# Substitutions in a nanobody designed against a Lactuca glycosyltransferase family 92 protein

The target is a glycosyltransferase family 92 protein from Lactuca, possibly a single domain of it.

Target sequence: MWHVRLLNTPFNPKVVYDGHPTLFTIKLYHGGEFTKYPDVRYIDGTVNYVDMVDIDEFSVHELDAIMKGFRYGFPPVIYYHFLVPGGDFHFGLRPLGNDQDVANFSQYASEHKVMKVYTECNVRVSGLSILSM

Starting nanobody (VHH), numbered sequentially rather than by an antibody scheme: QVQLQESGGGLVQAGGSLRLSCKASGILLRFYPTTWYRQAPGKERELVALISTKDIAVTVDSVKGRFTISRDNVQNTVYLEMNNLKPEDTAVYYCNALDNDTFENYWGQGTQVTVSS

Predicted starting complex, target first:
Amino acid sequence: MWHVRLLNTPFNPKVVYDGHPTLFTIKLYHGGEFTKYPDVRYIDGTVNYVDMVDIDEFSVHELDAIMKGFRYGFPPVIYYHFLVPGGDFHFGLRPLGNDQDVANFSQYASEHKVMKVYTECNVRVSGLSILSM
Amino acid sequence: QVQLQESGGGLVQAGGSLRLSCKASGILLRFYPTTWYRQAPGKERELVALISTKDIAVTVDSVKGRFTISRDNVQNTVYLEMNNLKPEDTAVYYCNALDNDTFENYWGQGTQVTVSS
């Protein structure tokens, strides 16, 4: 099962997961939002690291479980994107919302061991905001 | 009500071995990812070893091959087996259990490990 890393803790996933080829770390950007084109950035968020994520068991459901631990509300829908390693926000953001997206994500996770995941709440879908913005 | 109690620390010569224990009450460690941390004087706390709820154990680079983390679910205890100890391993060692549902951290009070040359 995954483990949310204590803040300011050094952790080198490539070394630590040596001998554990299916394990990876998520660098989770949450509580913020994407700005609009052309200067796309993720603003007003927080970063946490989630370690010991297993590619063979990873799903959007696991992301929902992680977000619940950070006290994001239920029932608002939370949307996920990942950044292709080496990419930028203009061309490298990919959705992470279904099994095909997870399959695509998992290909990068096996090699890079650290994957950036960005979250945002879409209030028009749920009608609720879990953050006072 | 939740308590973690570390024991097994002490003074040991370089090259020696120690076994630390972290006994829990108020929670069952089989449901909590459990971590050993250490903090040397004047330094930041650092992660040493982690065991998942599925018994996947990992250690950081500086102790890999020398330290082993394990869990005994019958005794509700997590261990850190430390071999080939070095003076740089001198620190207070802390046990931590994380609640994956609330992200609450439970800490022990720590046990001192001192490795002499």

All structures and binding outcomes here are computed predictions, and none comes from an experiment.

## Trial 1. I56→L

In the starting design, the first parent, I56 of CDR2 rests against target M52. Its replacement by leucine ranks lower.

L56 meets target L23 instead of M52. Elsewhere, binder L98 loses its packing with target V4, while binder K64 gains hydrogen bonds to the backbone of target V15 and V16. The scattered changes suggest a small shift of the whole nanobody, with a cost that the new bonds do not repay.

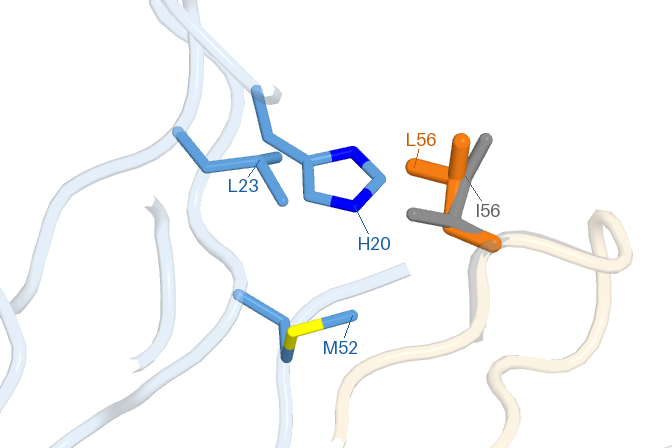
I56→L beside target H20, L23 and M52, with the old side chain in gray, the new one in orange and target residues in blue. Here and below, any dashes link polar atoms that lie close in one sampled model; only those that persist from model to model count as bonds in the text.

## Trial 2. T35→N

T35 of CDR1 only grazes target H3. Asparagine at this position is strongly disfavored by the calculation.

N35 stays at the same marginal distance from H3, but the backbone hydrogen bond from binder A57 to target H20 disappears. The local contact does not explain so large a penalty. The β-branched threonine may help support the strand beneath the binding surface.

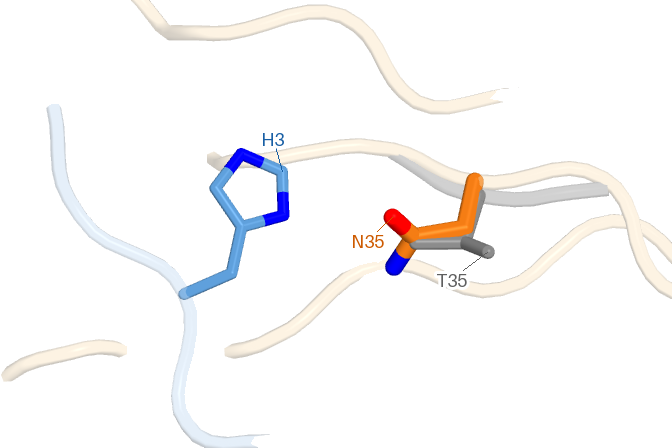
T35→N shown with target H3.

## Trial 3. L50→F

L50 of CDR2 lies against target H3 and M52. The phenylalanine variant ranks far below the parent.

No reliable binding pose emerges, so new contacts cannot be assigned. The substitution keeps the position hydrophobic, which suggests that the difficulty is fitting a larger, rigid ring against these two target residues.

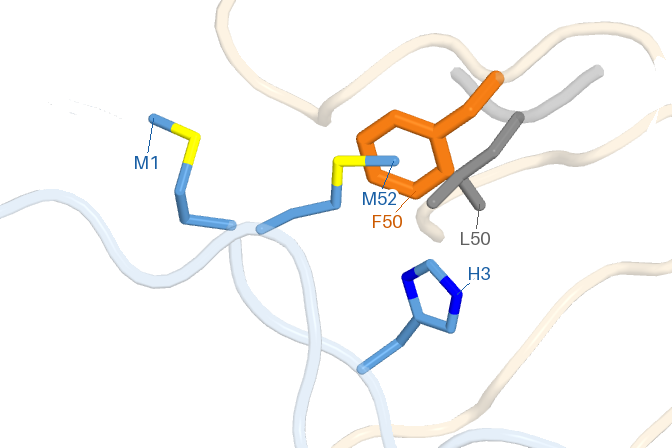
L50→F shown with target M1, H3 and M52.

## Trial 4. T102→E

T102 of CDR3 makes only glancing contact with target G69 and R71. The calculation heavily disfavors glutamate here.

Although glutamate could in principle pair with R71, the variant cannot be placed on the target with confidence. The sparse contacts of threonine offer little explanation. The added charge or an altered CDR3 conformation may be responsible.

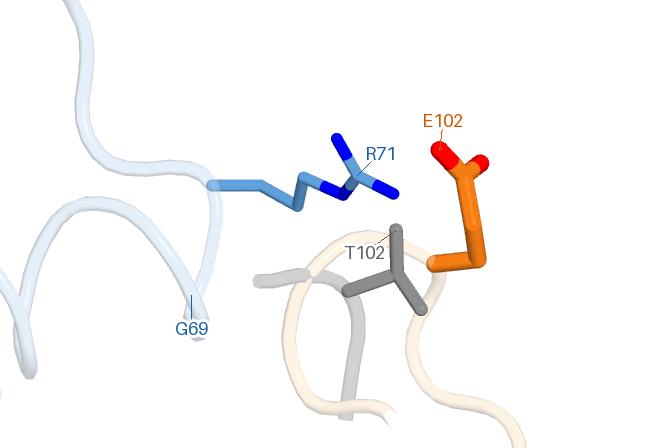
T102→E overlaid on the parent's pose, with target G69 and R71.

## Trial 5. A57→K

A57 of CDR2 forms a backbone hydrogen bond to target H20. With lysine in its place, the design ranks much lower.

The complex no longer has a well-defined arrangement. A backbone bond requires the chains to approach closely, and a long, charged side chain plausibly hinders that approach or disturbs the shape of CDR2.

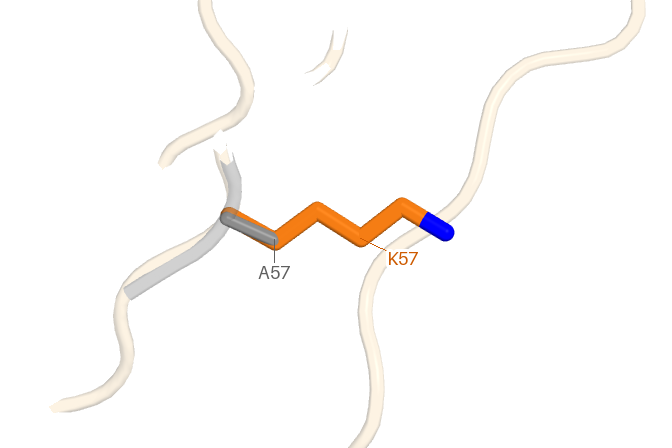
Close-up of A57→K, with no target residue near enough to be drawn.

## Trial 6. T59→W

T59 of CDR2 sits at the limit of contact with target V16. Tryptophan is disfavored relative to the parent.

Despite its size, W59 engages V16 no more than threonine does. Binder K64 gains a salt bridge with target D18, while binder L47 loses contact with target T9. The ring appears to perturb neighboring framework contacts without adding useful packing of its own.

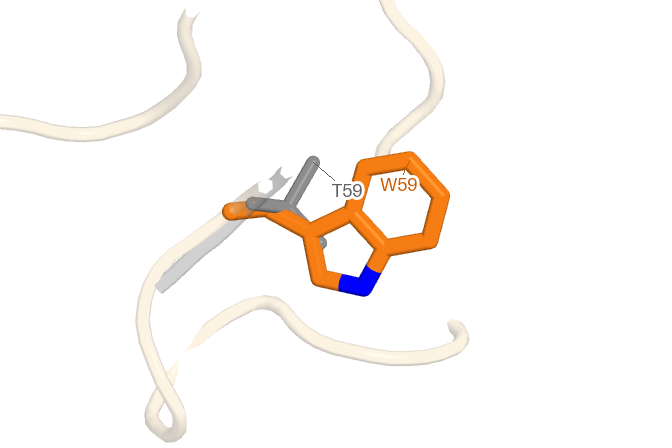
Close-up of T59→W, with no target residue within drawing distance.

## Trial 7. F103→W

F103 of CDR3 nestles among target W2, V4, G69 and F70, where the N-terminal segment meets a helix. Enlarging it to tryptophan drops the design far down the ranking.

The calculation finds no dependable pose for this variant. The largely hydrophobic site accommodates a single aromatic ring and probably lacks room for the wider indole.

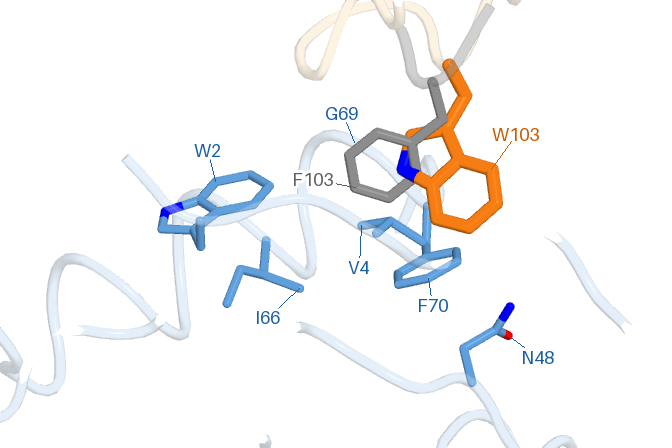
F103→W overlaid on the parent's pose, with target W2, V4, N48, I66, G69 and F70.

## Trial 8. L50→S

This trial puts a small, polar serine in place of the CDR2 leucine that contacts target H3 and M52. The substitution is strongly disfavored.

The binding mode becomes uncertain. Serine removes most of the nonpolar surface that leucine offers to the target. Together with the phenylalanine result, this suggests that position 50 is sensitive to both too much and too little volume.

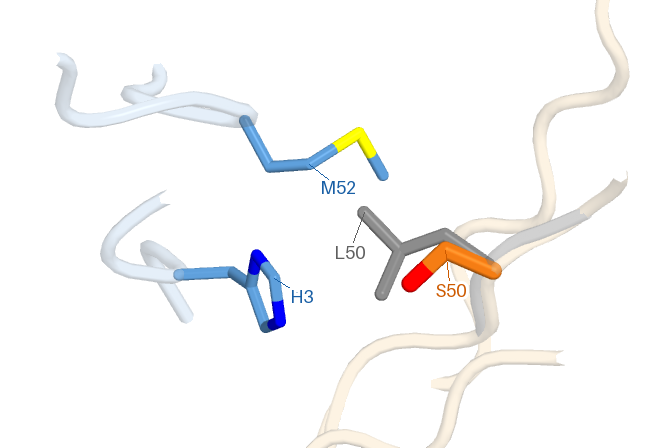
L50→S overlaid on the parent's pose, with target H3 and M52.

## Trial 9. D101→K

D101 of CDR3 lightly brushes target G69, and lysine reverses its charge. The variant ranks higher and becomes the parent.

K101 remains peripheral, just reaching target K68 and G69, and forms no new salt bridge or hydrogen bond. Direct contacts therefore do not explain the gain. A longer-range preference for less negative charge on this loop would fit both this result and T102→E, but that is tentative, since nearby target K68 and R71 are themselves positive.

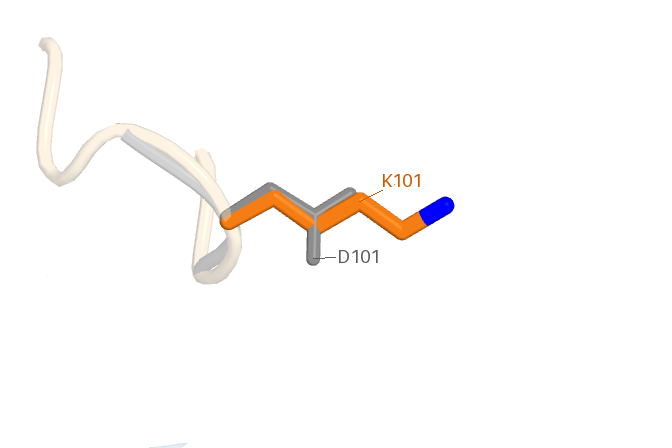
Close-up of D101→K, with no target residue close enough to appear.

## Trial 10. F103→Y

In the parent carrying K101, binder F103 contacts target W2, V4, I66, G69 and F70. Tyrosine ranks about level with it, and phenylalanine is retained.

Y103 preserves the packing with W2, V4, G69 and F70, and exchanges packing against I66 for a hydrogen bond to that residue's backbone. The new bond may roughly offset the cost of burying a hydroxyl group, while the shared six-membered ring maintains the fit.

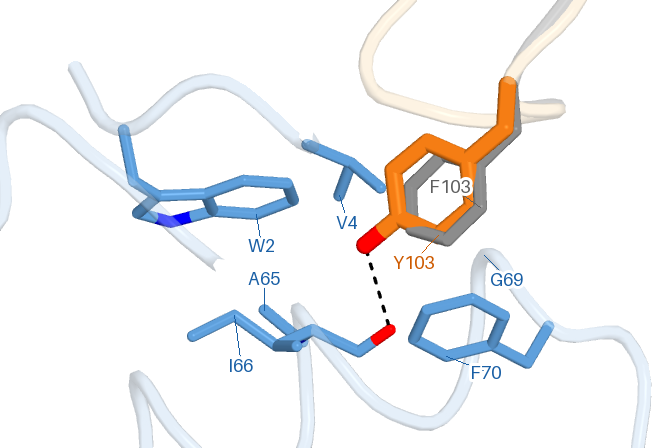
F103→Y shown with target W2, V4, A65, I66, G69 and F70.

## Trial 11. F103→T

Threonine replaces the same CDR3 ring, which spans target W2 and V4 on one side and I66, G69 and F70 on the other. The calculation disfavors the change by a wide margin.

T103 keeps only the contacts with G69 and F70. It seems too short to bridge the helix and the N-terminal segment. Across the three substitutions at this position, the site appears to suit a ring of about phenylalanine's size.

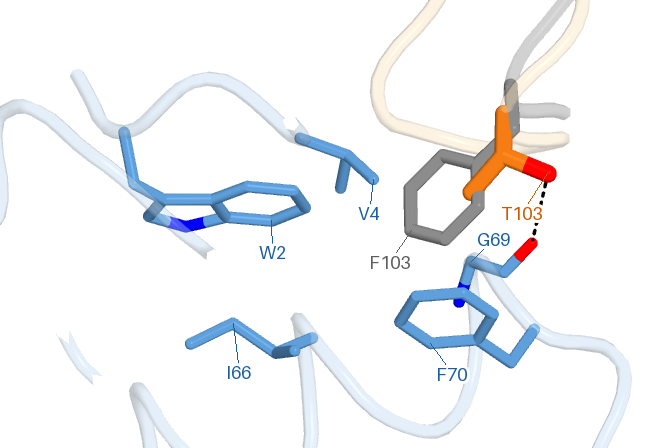
F103→T shown with target W2, V4, I66, G69 and F70.

## Trial 12. L50→N

Asparagine is close in size to binder L50, which contacts target H3 and M52, but ends in a polar amide. This variant ranks far lower than the parent.

Its position on the target is not reliably predicted. Similar size is apparently insufficient, perhaps because the amide would be buried without good hydrogen-bonding partners. All three replacements of L50 are consistent with a need for a medium-sized aliphatic side chain.

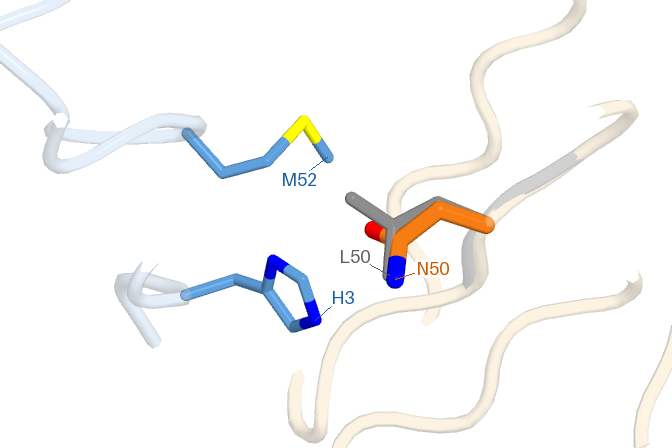
L50→N overlaid on the parent's pose, with target H3 and M52.

## Trial 13. L98→F

L98 of CDR3 lies against target H3 and V4. Phenylalanine is favored by the calculation and is carried forward with K101 in the new parent.

F98 contacts the same two residues, and its broad, flat ring may cover them more fully. The gain comes despite three losses elsewhere: a hydrogen bond that binder T35 makes to target H3 in the preceding parent, the packing of binder L47 against target T9, and the hydrogen bond from binder N100 to the backbone of target W2. These interactions seem dispensable in this setting.

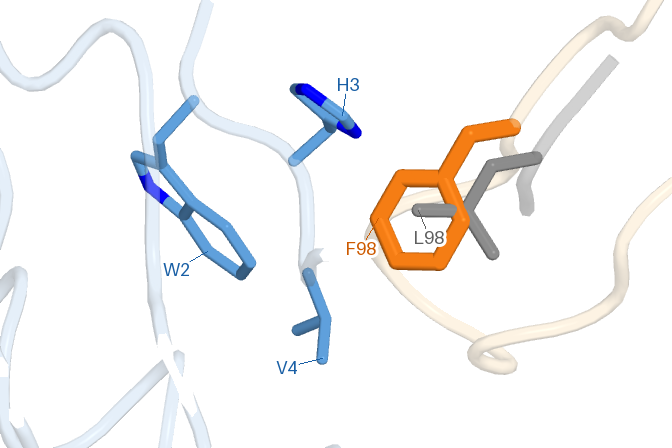
L98→F shown with target W2, H3 and V4.

## Trial 14. S52→G

S52 of CDR2 has only faint contact with target M1 and M52. Removing its side chain leaves the ranking essentially unchanged, and the parent keeps serine.

G52 makes no persistent contact with the target. The serine side chain probably contributes little, and the loop seems to tolerate the added flexibility of glycine.

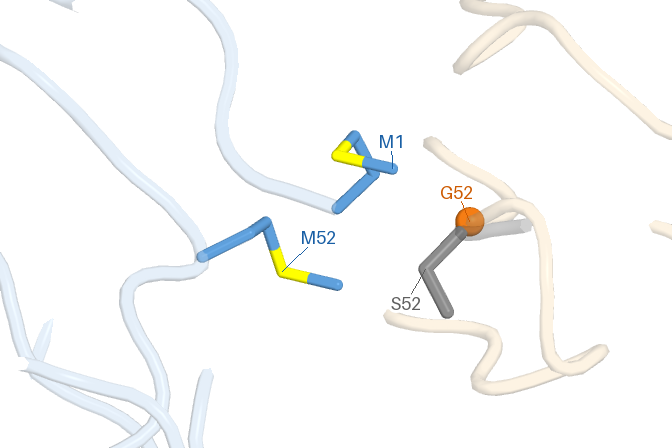
S52→G shown with target M1 and M52.

## Trial 15. K54→R

K54 of CDR2 rests against target E57 and forms a salt bridge with it. Arginine is neither favored nor disfavored, so lysine stays.

R54 maintains both interactions with E57, while binder K64 loses contact with target V15. Either long, positive side chain appears able to serve this acidic partner.

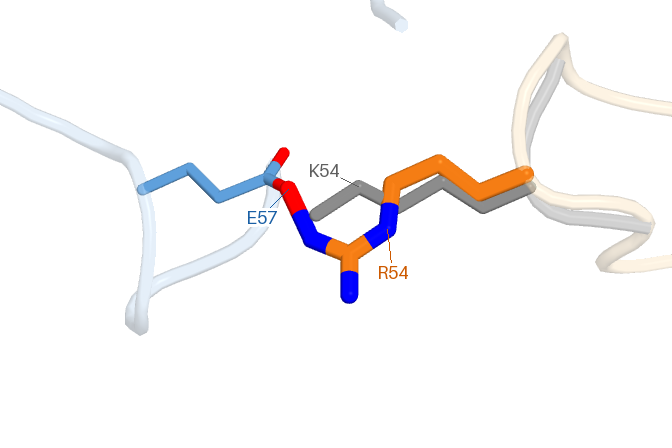
K54→R shown with target E57.

## Trial 16. P33→A

In the current parent, P33 of CDR1 sits against target M1 and H3. The alanine variant ranks lower.

A33 scarcely reaches either residue. The proline ring likely supplies compact nonpolar surface against the target's N terminus, and its restricted backbone may also help hold CDR1 in position.

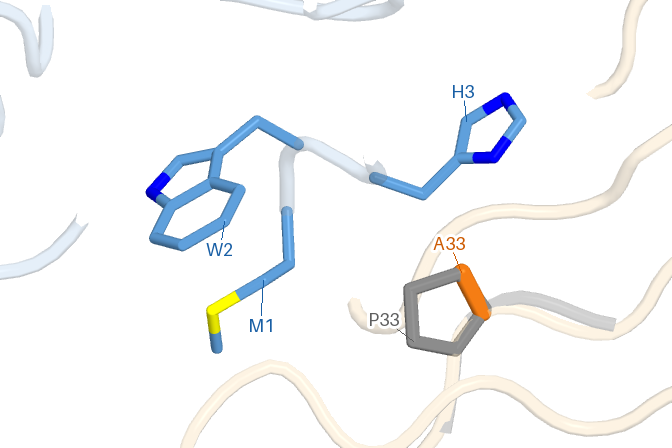
P33→A shown with target M1, W2 and H3.

## Trial 17. I56→F

I56 of CDR2 now contacts both target H20 and M52. With phenylalanine the design ranks about the same, and the parent is unchanged.

F56 moves to target L23, as leucine does in trial 1. Here, however, binder V58 picks up contact with target H20, and binder T53 gains a hydrogen bond to the backbone of target M1. These additions may compensate for the contacts that isoleucine provides. Because the two variants arise from different parents, they do not compare leucine and phenylalanine directly.

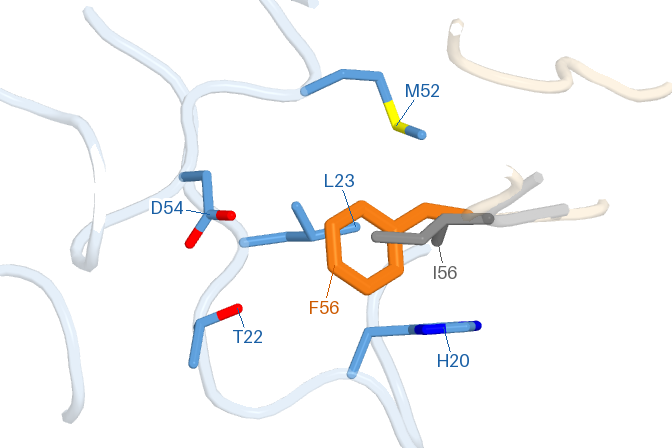
I56→F shown with target H20, T22, L23, M52 and D54.

## Final design and the preferences of the target

The best design carries D101→K + L98→F. It ranks far higher than the starting nanobody, and its interface is predicted with confidence.

Final sequence: QVQLQESGGGLVQAGGSLRLSCKASGILLRFYPTTWYRQAPGKERELVALISTKDIAVTVDSVKGRFTISRDNVQNTVYLEMNNLKPEDTAVYYCNAFDNKTFENYWGQGTQVTVSS

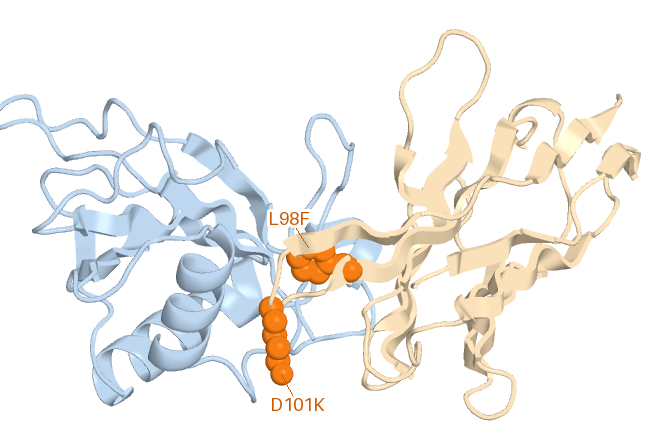
The final complex, with the target in pale blue, the binder in pale orange and the substituted side chains F98 and K101 as orange spheres.

The predictions favor a binder that fits closely sized hydrophobic side chains around the target's N-terminal residues M1 to V4 and the neighboring M52 and F70. Binder position 103 needs a single aromatic ring, phenylalanine or tyrosine, to link target W2 and V4 with the helix bearing G69 and F70. Position 50 favors leucine against target H3 and M52 over every alternative tried. Phenylalanine is preferred to leucine at 98, and proline to alanine at 33.

Around this core, the calculation favors lysine over aspartate at binder position 101 and accepts lysine or arginine at 54, opposite target E57. Position 56 accepts isoleucine or phenylalanine, and position 52 serine or glycine. Binder Y37 and W107 on target L6, binder L47 on target F11, and binder V58 on target V16 and M52 extend the modelled interface, although no trial tests them.

The changes to avoid most are those that resize the ring at 103, put a polar or aromatic residue at 50, or introduce asparagine at 35, lysine at 57 or glutamate at 102. Leucine at 56 and tryptophan at 59 carry smaller predicted penalties. Light contact with the target does not mean that a position is free to vary, as positions 35, 59 and 102 show.